Designing a minibinder against ribosomal protein bL17

A glutamate stands out at this site, a negative charge on strands that also present valines, an alanine and a leucine, with loops alongside. The target is bL17, a protein of the large ribosomal subunit from Erythrobacter litoralis, and the binder is a helical protein of 92 residues. Nothing here is measured: the structures and the effects on binding are all computed.

Target sequence: MRHGISQRKLSRKSGHRKALFRNMSAALIKHEQIVTTLPKAKELRPYVEKLITLAKRGGLSNRRLAMGRLQDETQLKKLFDELADRYSDRDGGYTRIVKAGYRASDSAQLAVIELVDRDEDAKGQDSGPVMVDEDDFAEA

Starting binder: MSDEEILEKFQEIMDKMFSANKEDQKETAKKALEELLELFPDEVTEFLKKKKAKEPYEKWSFKKLDNYVLQIILNLIFNNPERKELYYKKNQ

Predicted starting complex, target first:
Amino acid sequence: MRHGISQRKLSRKSGHRKALFRNMSAALIKHEQIVTTLPKAKELRPYVEKLITLAKRGGLSNRRLAMGRLQDETQLKKLFDELADRYSDRDGGYTRIVKAGYRASDSAQLAVIELVDRDEDAKGQDSGPVMVDEDDFAEA
Amino acid sequence: MSDEEILEKFQEIMDKMFSANKEDQKETAKKALEELLELFPDEVTEFLKKKKAKEPYEKWSFKKLDNYVLQIILNLIFNNPERKELYYKKNQ
Repeated sequence: MRHGISQRKLSRKSGHRKALFRNMSAALIKHEQIVTTLPKAKELRPYVEKLITLAKRGGLSNRRLAMGRLQDETQLKKLFDELADRYSDRDGGYTRIVKAGYRASDSAQLAVIELVDRDEDAKGQDSGPVMVDEDDFAEA
Repeated sequence: MSDEEILEKFQEIMDKMFSANKEDQKETAKKALEELLELFPDEVTEFLKKKKAKEPYEKWSFKKLDNYVLQIILNLIFNNPERKELYYKKNQ
């Protein structure tokens, strides 16, 4: 029986959670490869793939919809100017998730989420996947 | 060391940190960072420099050590084309 304490994931933190995925989406678009927990990576995937779909459709109305979700003008420009063309011949599946072990401090299962056919120079010459995590966005 | 041996070493380091007793976990993580610095001194030094770590790692919390060790390992994997492809093959 699933009674007792109500699910804490239904808490009043929907705004915080929305900001988290907005920030992670911007990071993924910017760096094209990030590290987060596996559950967050799986949830981020449809969020970002919807953004790419809007960019592929193009036009002012889709740009405004994507801006509402992303709220990052620099990454919105990249999304529409670069990513839309990159994935013009692909019908979905714009991201890949790879398991990256477990974080000892909280036992969280980690994953790398990255764009398929990513620009390896987007992360910078000496950076790997950018670690993105709930603590990085808690203040935002 | 071959890339396969390096990936095995990284997994060994991560396994040691994950399985460490609670009272040993900070020391285990410090040793992990030191081992990475010994194996890849230039890359690890550059990583730490870019993070602008003001305090020596001996003063870091376990959470910070854990996160940095993981970030360093993943950077060492994904910034090397051959190691990256081998990692994809092993972790698909």

The binder's fourth helix runs from Phe62 and Asp66, at the target's Ala104 and Ser105 loop, past Leu74 and Phe78 on the strands, to Asn79 at the target's Ser127 and Gly128 loop. In the fifth helix, Tyr87 and Tyr88 rest on target Val98, and Tyr88 hydrogen bonds to that glutamate, Glu114. Each design is made from the best so far, the working design, and compared with it.

The first design combines Q71N and N79F, and predicted binding is weaker. Asn71 still touches the target's Met131. Asn79 hydrogen bonds to the backbone of target Ser127 and Gly128, whereas Phe79 can only lean on Lys123, Gly128 and Pro129, and the binder's Phe78 loses Pro129. Giving up those bonds may be the cost, though the two mutations are not separated.

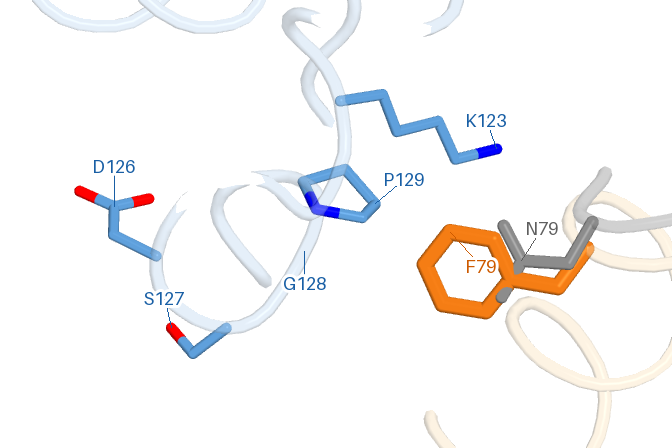
N79F near target Ser127, Gly128 and Pro129, with the old side chain gray, the new one orange and target residues blue. In every panel, a dashed line is a polar contact in that particular model; a bond that most other predictions lack is treated as absent in the text.

E46Q, F62Q and Y87L together weaken predicted binding. Position 46 has no lasting contact either way. Gln62 gives up the phenylalanine's packing on target Ala104 and Ser105, while Leu87 keeps Val98 but has no hydroxyl for the Lys99 backbone. The binder's Asp66 also loses Ala104, so the damage could lie at either end of the interface.

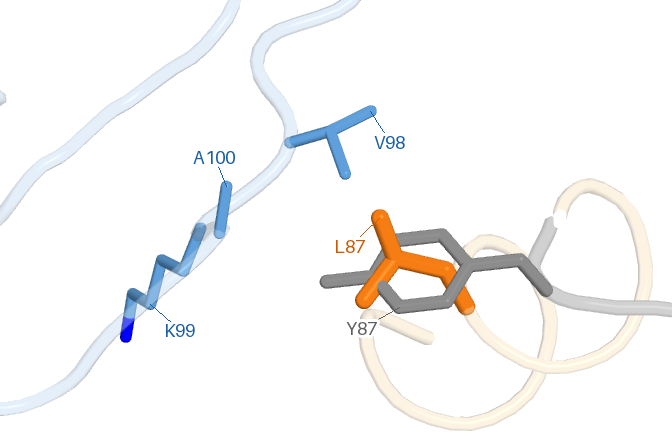
Y87L beside target Val98, Lys99 and Ala100.

With L74F and F78Q, predicted binding is weaker. Phe74 touches the same target residues as the leucine, Val35 and Ala100. Gln78 hydrogen bonds to target Gln33 but leaves Val112, and the binder's Asn75 and Asn79 lose their bonds to Gly128. A new polar contact apparently does not make up for these losses.

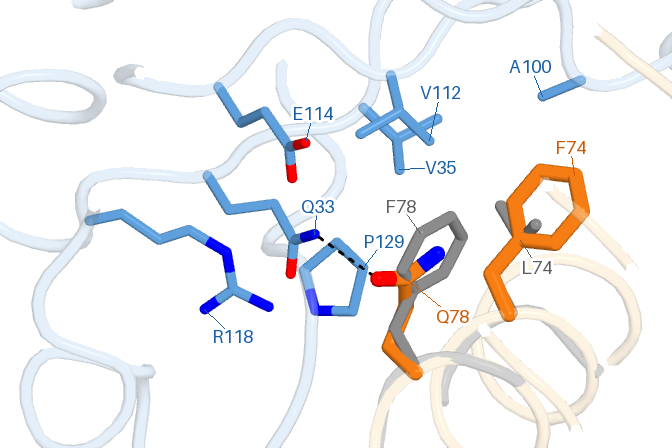
L74F and F78Q among target Gln33, Val35, Ala100 and Val112.

Next come D66E, N75Q and N91Y, which lower predicted binding. Despite its extra length, Glu66 keeps the aspartate's hydrogen bonds to target Ala104 and Ser105. Gln75 loses the bond to Gly128 and only brushes Pro129, and Tyr91 finds no stable partner where the asparagine grazed Val98 and Lys99. No single culprit emerges.

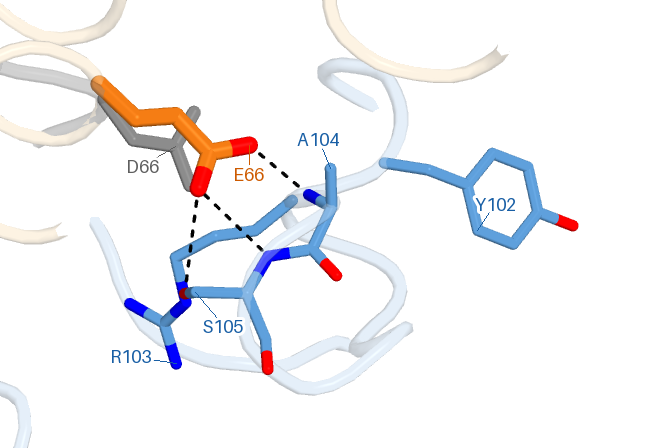
D66E at target Arg103, Ala104 and Ser105.

F78A with Y88E makes predicted binding far weaker. The variant cannot be placed reliably, so only the old contacts offer clues. Alanine removes the ring that covers target Gln33, Val112 and Pro129, and Glu88 puts a negative charge where the tyrosine bonds to target Glu114. Lost packing and repulsion are both plausible. The starting binder remains the working design.

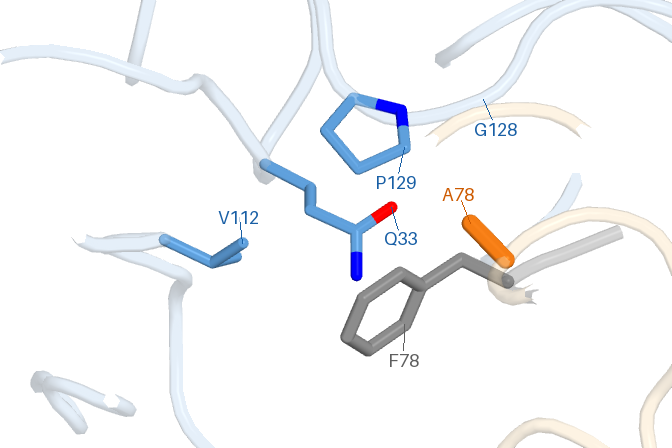
F78A laid onto the earlier design's pose, near target Gln33, Val112 and Pro129.

N75Y alone strengthens predicted binding. The asparagine's hydrogen bond to target Gly128 goes, and the tyrosine only skims Gly128 and Pro129. Elsewhere, the binder's Leu70 trades Arg103 for the nonpolar Leu110 and Met131, and Asn79 releases Ser127. The tyrosine's own contacts do not explain the gain, though the helix may sit better. This becomes the working design.

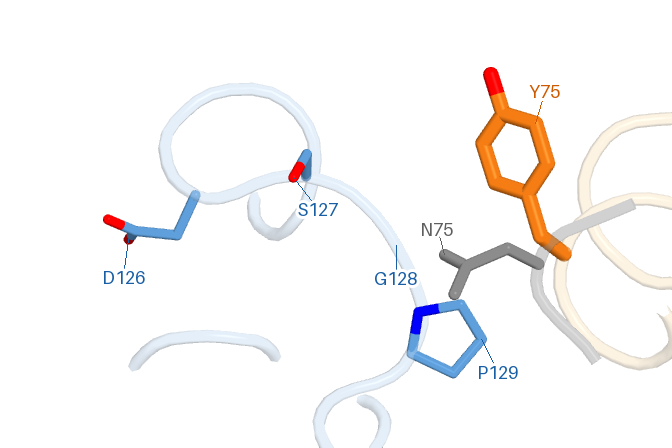
N75Y beside target Ser127, Gly128 and Pro129.

Adding F18V, N67K and F78Y gives stronger predicted binding. Val18, in the first helix, keeps target Tyr102 and exchanges Ser107 for Ala104. Lys67 lies against Met131, where the asparagine only grazed Arg103. Tyr78 shifts from Gln33 and Val112 to Glu114, its hydroxyl donating a hydrogen bond to the carboxylate. The binder's Met17, Phe47 and Lys50 also gain packing, while Asp66 and Leu74 lose some. Credit cannot be divided, and all three mutations carry forward.

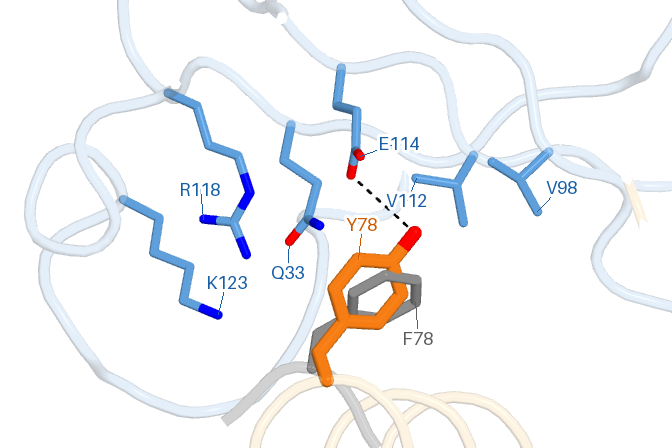
F78Y with target Gln33, Val112 and Glu114.

Q71K leaves predicted binding about the same. The lysine keeps target Met131 and adds a salt bridge to Asp126, but the binder's Phe47 and Lys50 lose their packing on Ser127 and Asp126. The changes may cancel, or the bridge may simply be worth little. Gln71 stays.

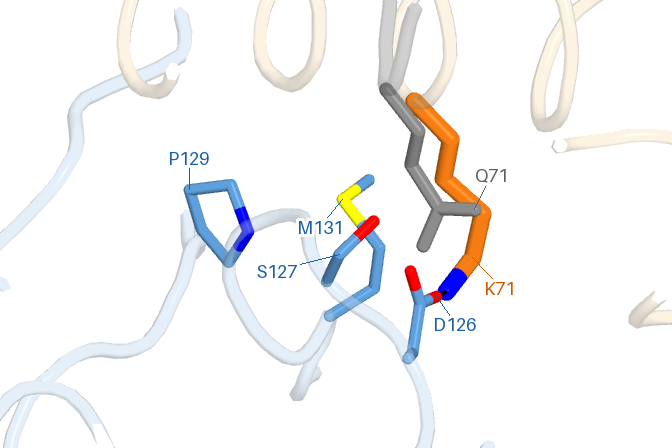
Q71K near target Asp126 and Met131.

Predicted binding grows stronger with F47Y and Q71L. Tyr47, in the third helix, has less contact with target Ser127 than the phenylalanine did. Leu71 takes over the glutamine's contact with Met131, which the binder's Leu70 relinquishes. Leucine is a natural partner for a greasy methionine, a possible reason for the gain, but neither mutation is tried alone. Both join the working design.

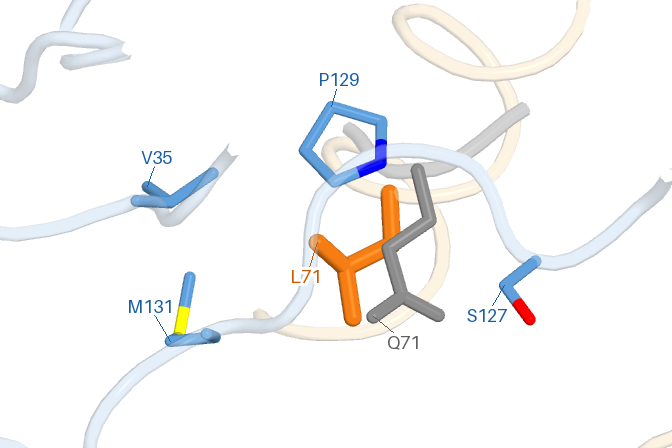
Q71L near target Val35, Pro129 and Met131.

L74R makes predicted binding far weaker, and no dependable pose remains. In the working design, Leu74 nestles against target Ala100, Val112 and Pro129. Arginine probably forces a long, charged side chain into a nonpolar patch with nothing to pay for its lost water. Because it is the only mutation, this is direct evidence that the position matters.

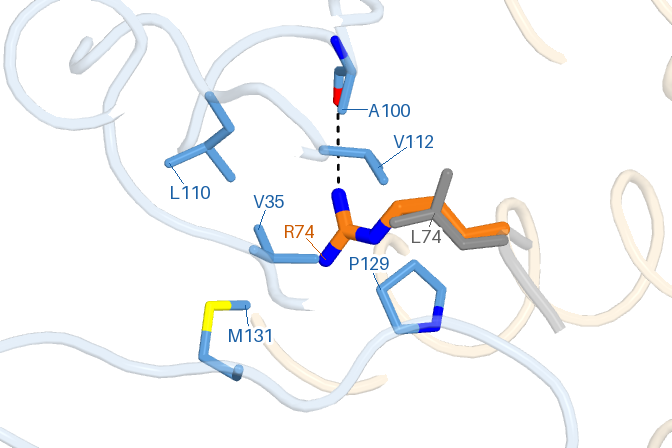
L74R among target Ala100, Val112 and Pro129.

With Y88N, predicted binding hardly moves. Tyr88 packs on target Arg96, Val98 and Glu114 and hydrogen bonds to both charged residues, while the short asparagine scarcely reaches them. The binder's Tyr78 also loses Glu114, although Asp66 regains a bond to Ser105. The contacts do not explain this tolerance, and they warn against treating the Glu114 bonds as essential. Tyr88 is retained.

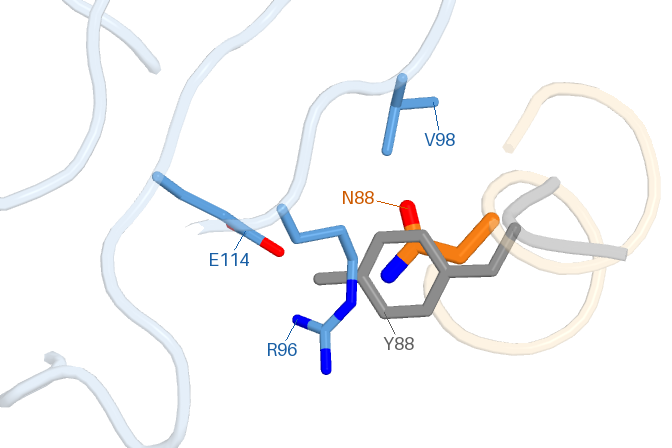
Y88N facing target Arg96, Val98 and Glu114.

Q25K plus L71K yields essentially unchanged predicted binding. Lys25, in the second helix, hydrogen bonds to the backbone of target Ala104, which the glutamine only grazed. Lys71 keeps Met131 and forms a salt bridge with Asp126, as does the binder's Lys51, while Leu74 loses Ala100. Extra charge pairing again brings no net benefit, and neither mutation is kept.

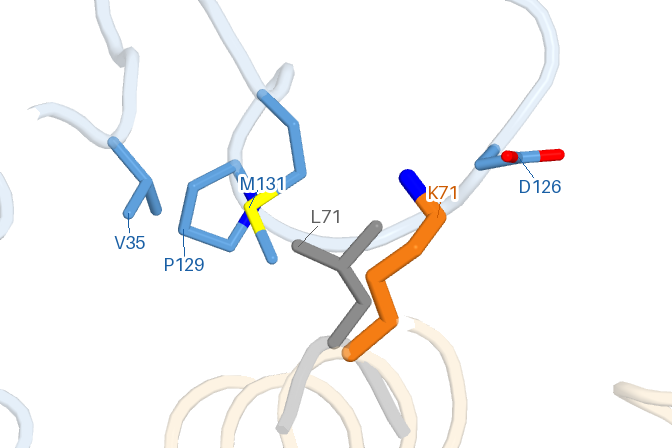
L71K beside target Asp126 and Met131.

The combination of D66N, L70H and Y78D leaves predicted binding far weaker, without a trustworthy pose. Asn66 removes the charge that accepts backbone hydrogen bonds from target Ala104 and Ser105. His70 brings polarity to a leucine's place on Ala100 and Leu110. Asp78 replaces a ring with an acid near Glu114. Any of these could contribute.

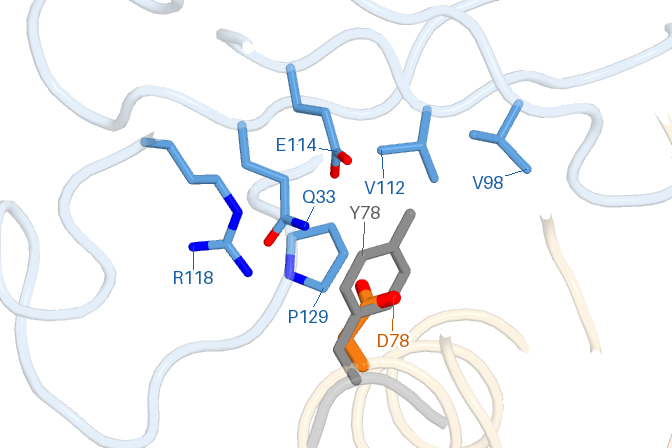
Y78D laid onto the earlier design's pose, near target Gln33, Val112 and Glu114.

Y87V on its own weakens predicted binding. The tyrosine covers target Val98 and hydrogen bonds to the Lys99 backbone, whereas valine barely reaches Val98. The binder's Asn91 swaps its backbone bond with Lys99 for a bond to Ile97, and Tyr78 loses Glu114. Together with the earlier design containing Y87L, this suggests that the position needs the tyrosine's reach and hydroxyl as well as nonpolar surface.

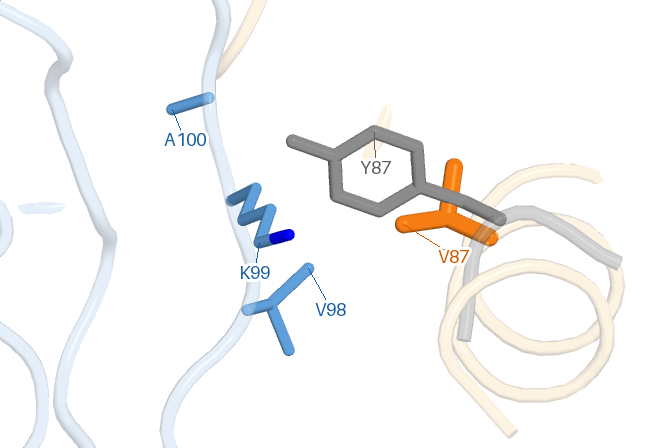
Y87V next to target Val98 and Lys99.

For Q25R, predicted binding is about level. The glutamine brushes target Ala104 and the arginine brushes Ser105. As with the lysine, a positive charge at this fringe position seems to add little, so Gln25 remains.

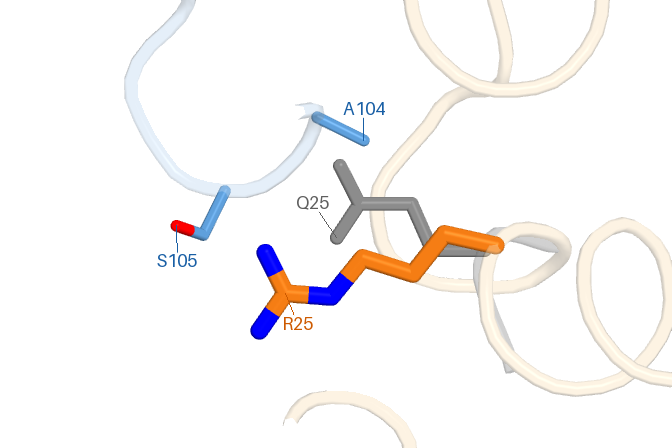
Q25R near target Ala104 and Ser105.

Pairing L71K with Y78F results in weaker predicted binding. Lys71 touches target Met131, this time without the Asp126 salt bridge. Phe78 keeps Gln33 and picks up Val112 and Pro129, but leaves Glu114. Since lysine at 71 is tolerated in other designs, suspicion falls on the missing hydroxyl. That is tentative, because Y78F is not isolated and the Y88N design loses the same bond at no evident cost.

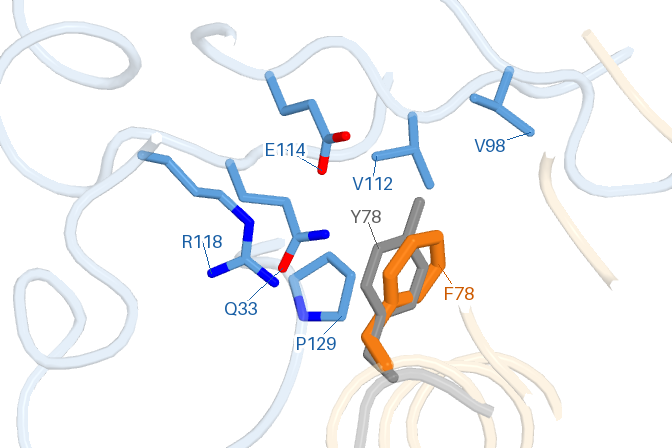
Y78F among target Gln33, Val112, Glu114 and Pro129.

V18L makes no appreciable difference to predicted binding. Leucine keeps target Tyr102 and touches Ser107 in place of Ala104, so either aliphatic side chain appears adequate. Val18 stays.

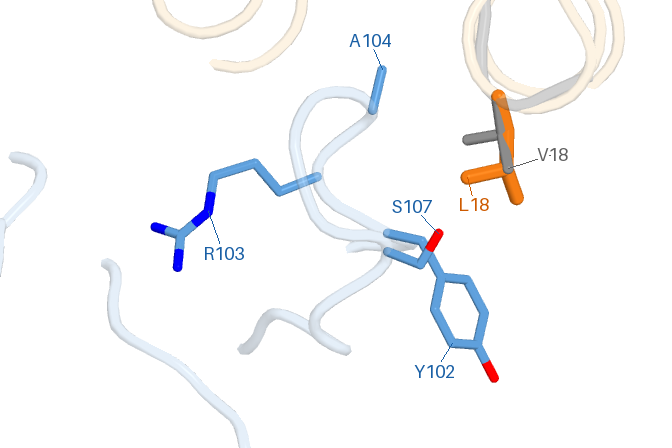
V18L near target Tyr102, Ala104 and Ser107.

The best design overall carries F18V, F47Y, N67K, Q71L, N75Y and F78Y. Its predicted binding is far stronger than the starting binder's, and its interface is modelled with confidence.

Final binder: MSDEEILEKFQEIMDKMVSANKEDQKETAKKALEELLELFPDEVTEYLKKKKAKEPYEKWSFKKLDKYVLLIILYLIYNNPERKELYYKKNQ

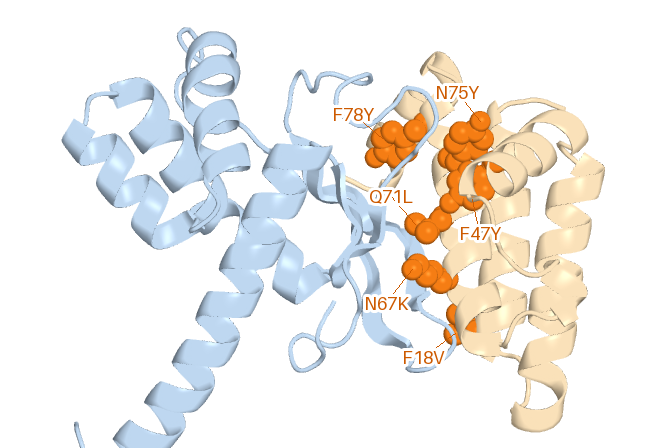
The final complex, with the target pale blue, the binder pale orange and side chains that differ from the start as orange spheres.

The predictions favor a binder that lays nonpolar side chains across the target's strands and places hydrogen bonding groups around them. The clearest preferences are Leu74 on target Ala100, Val112 and Pro129, and Tyr87 reaching over Val98 to the Lys99 backbone. Tyrosine is also favored at 75, for reasons the contacts leave unclear. With evidence only from combined mutations, the predictions support Leu70 on target Ala100 and Leu110, Lys67 and Leu71 on Met131, Phe62 and Asp66 at the Ala104 and Ser105 loop, and an aromatic ring at 78, preferably tyrosine, beside Gln33 and Glu114. Binder positions 18, 25 and 88 tolerate some change, and extra salt bridges to target Asp126 bring no predicted gain. The mutations to avoid are arginine at 74, a short aliphatic residue at 87, and probably small or polar replacements for the ring at 78 or acids aimed at the target's Glu114.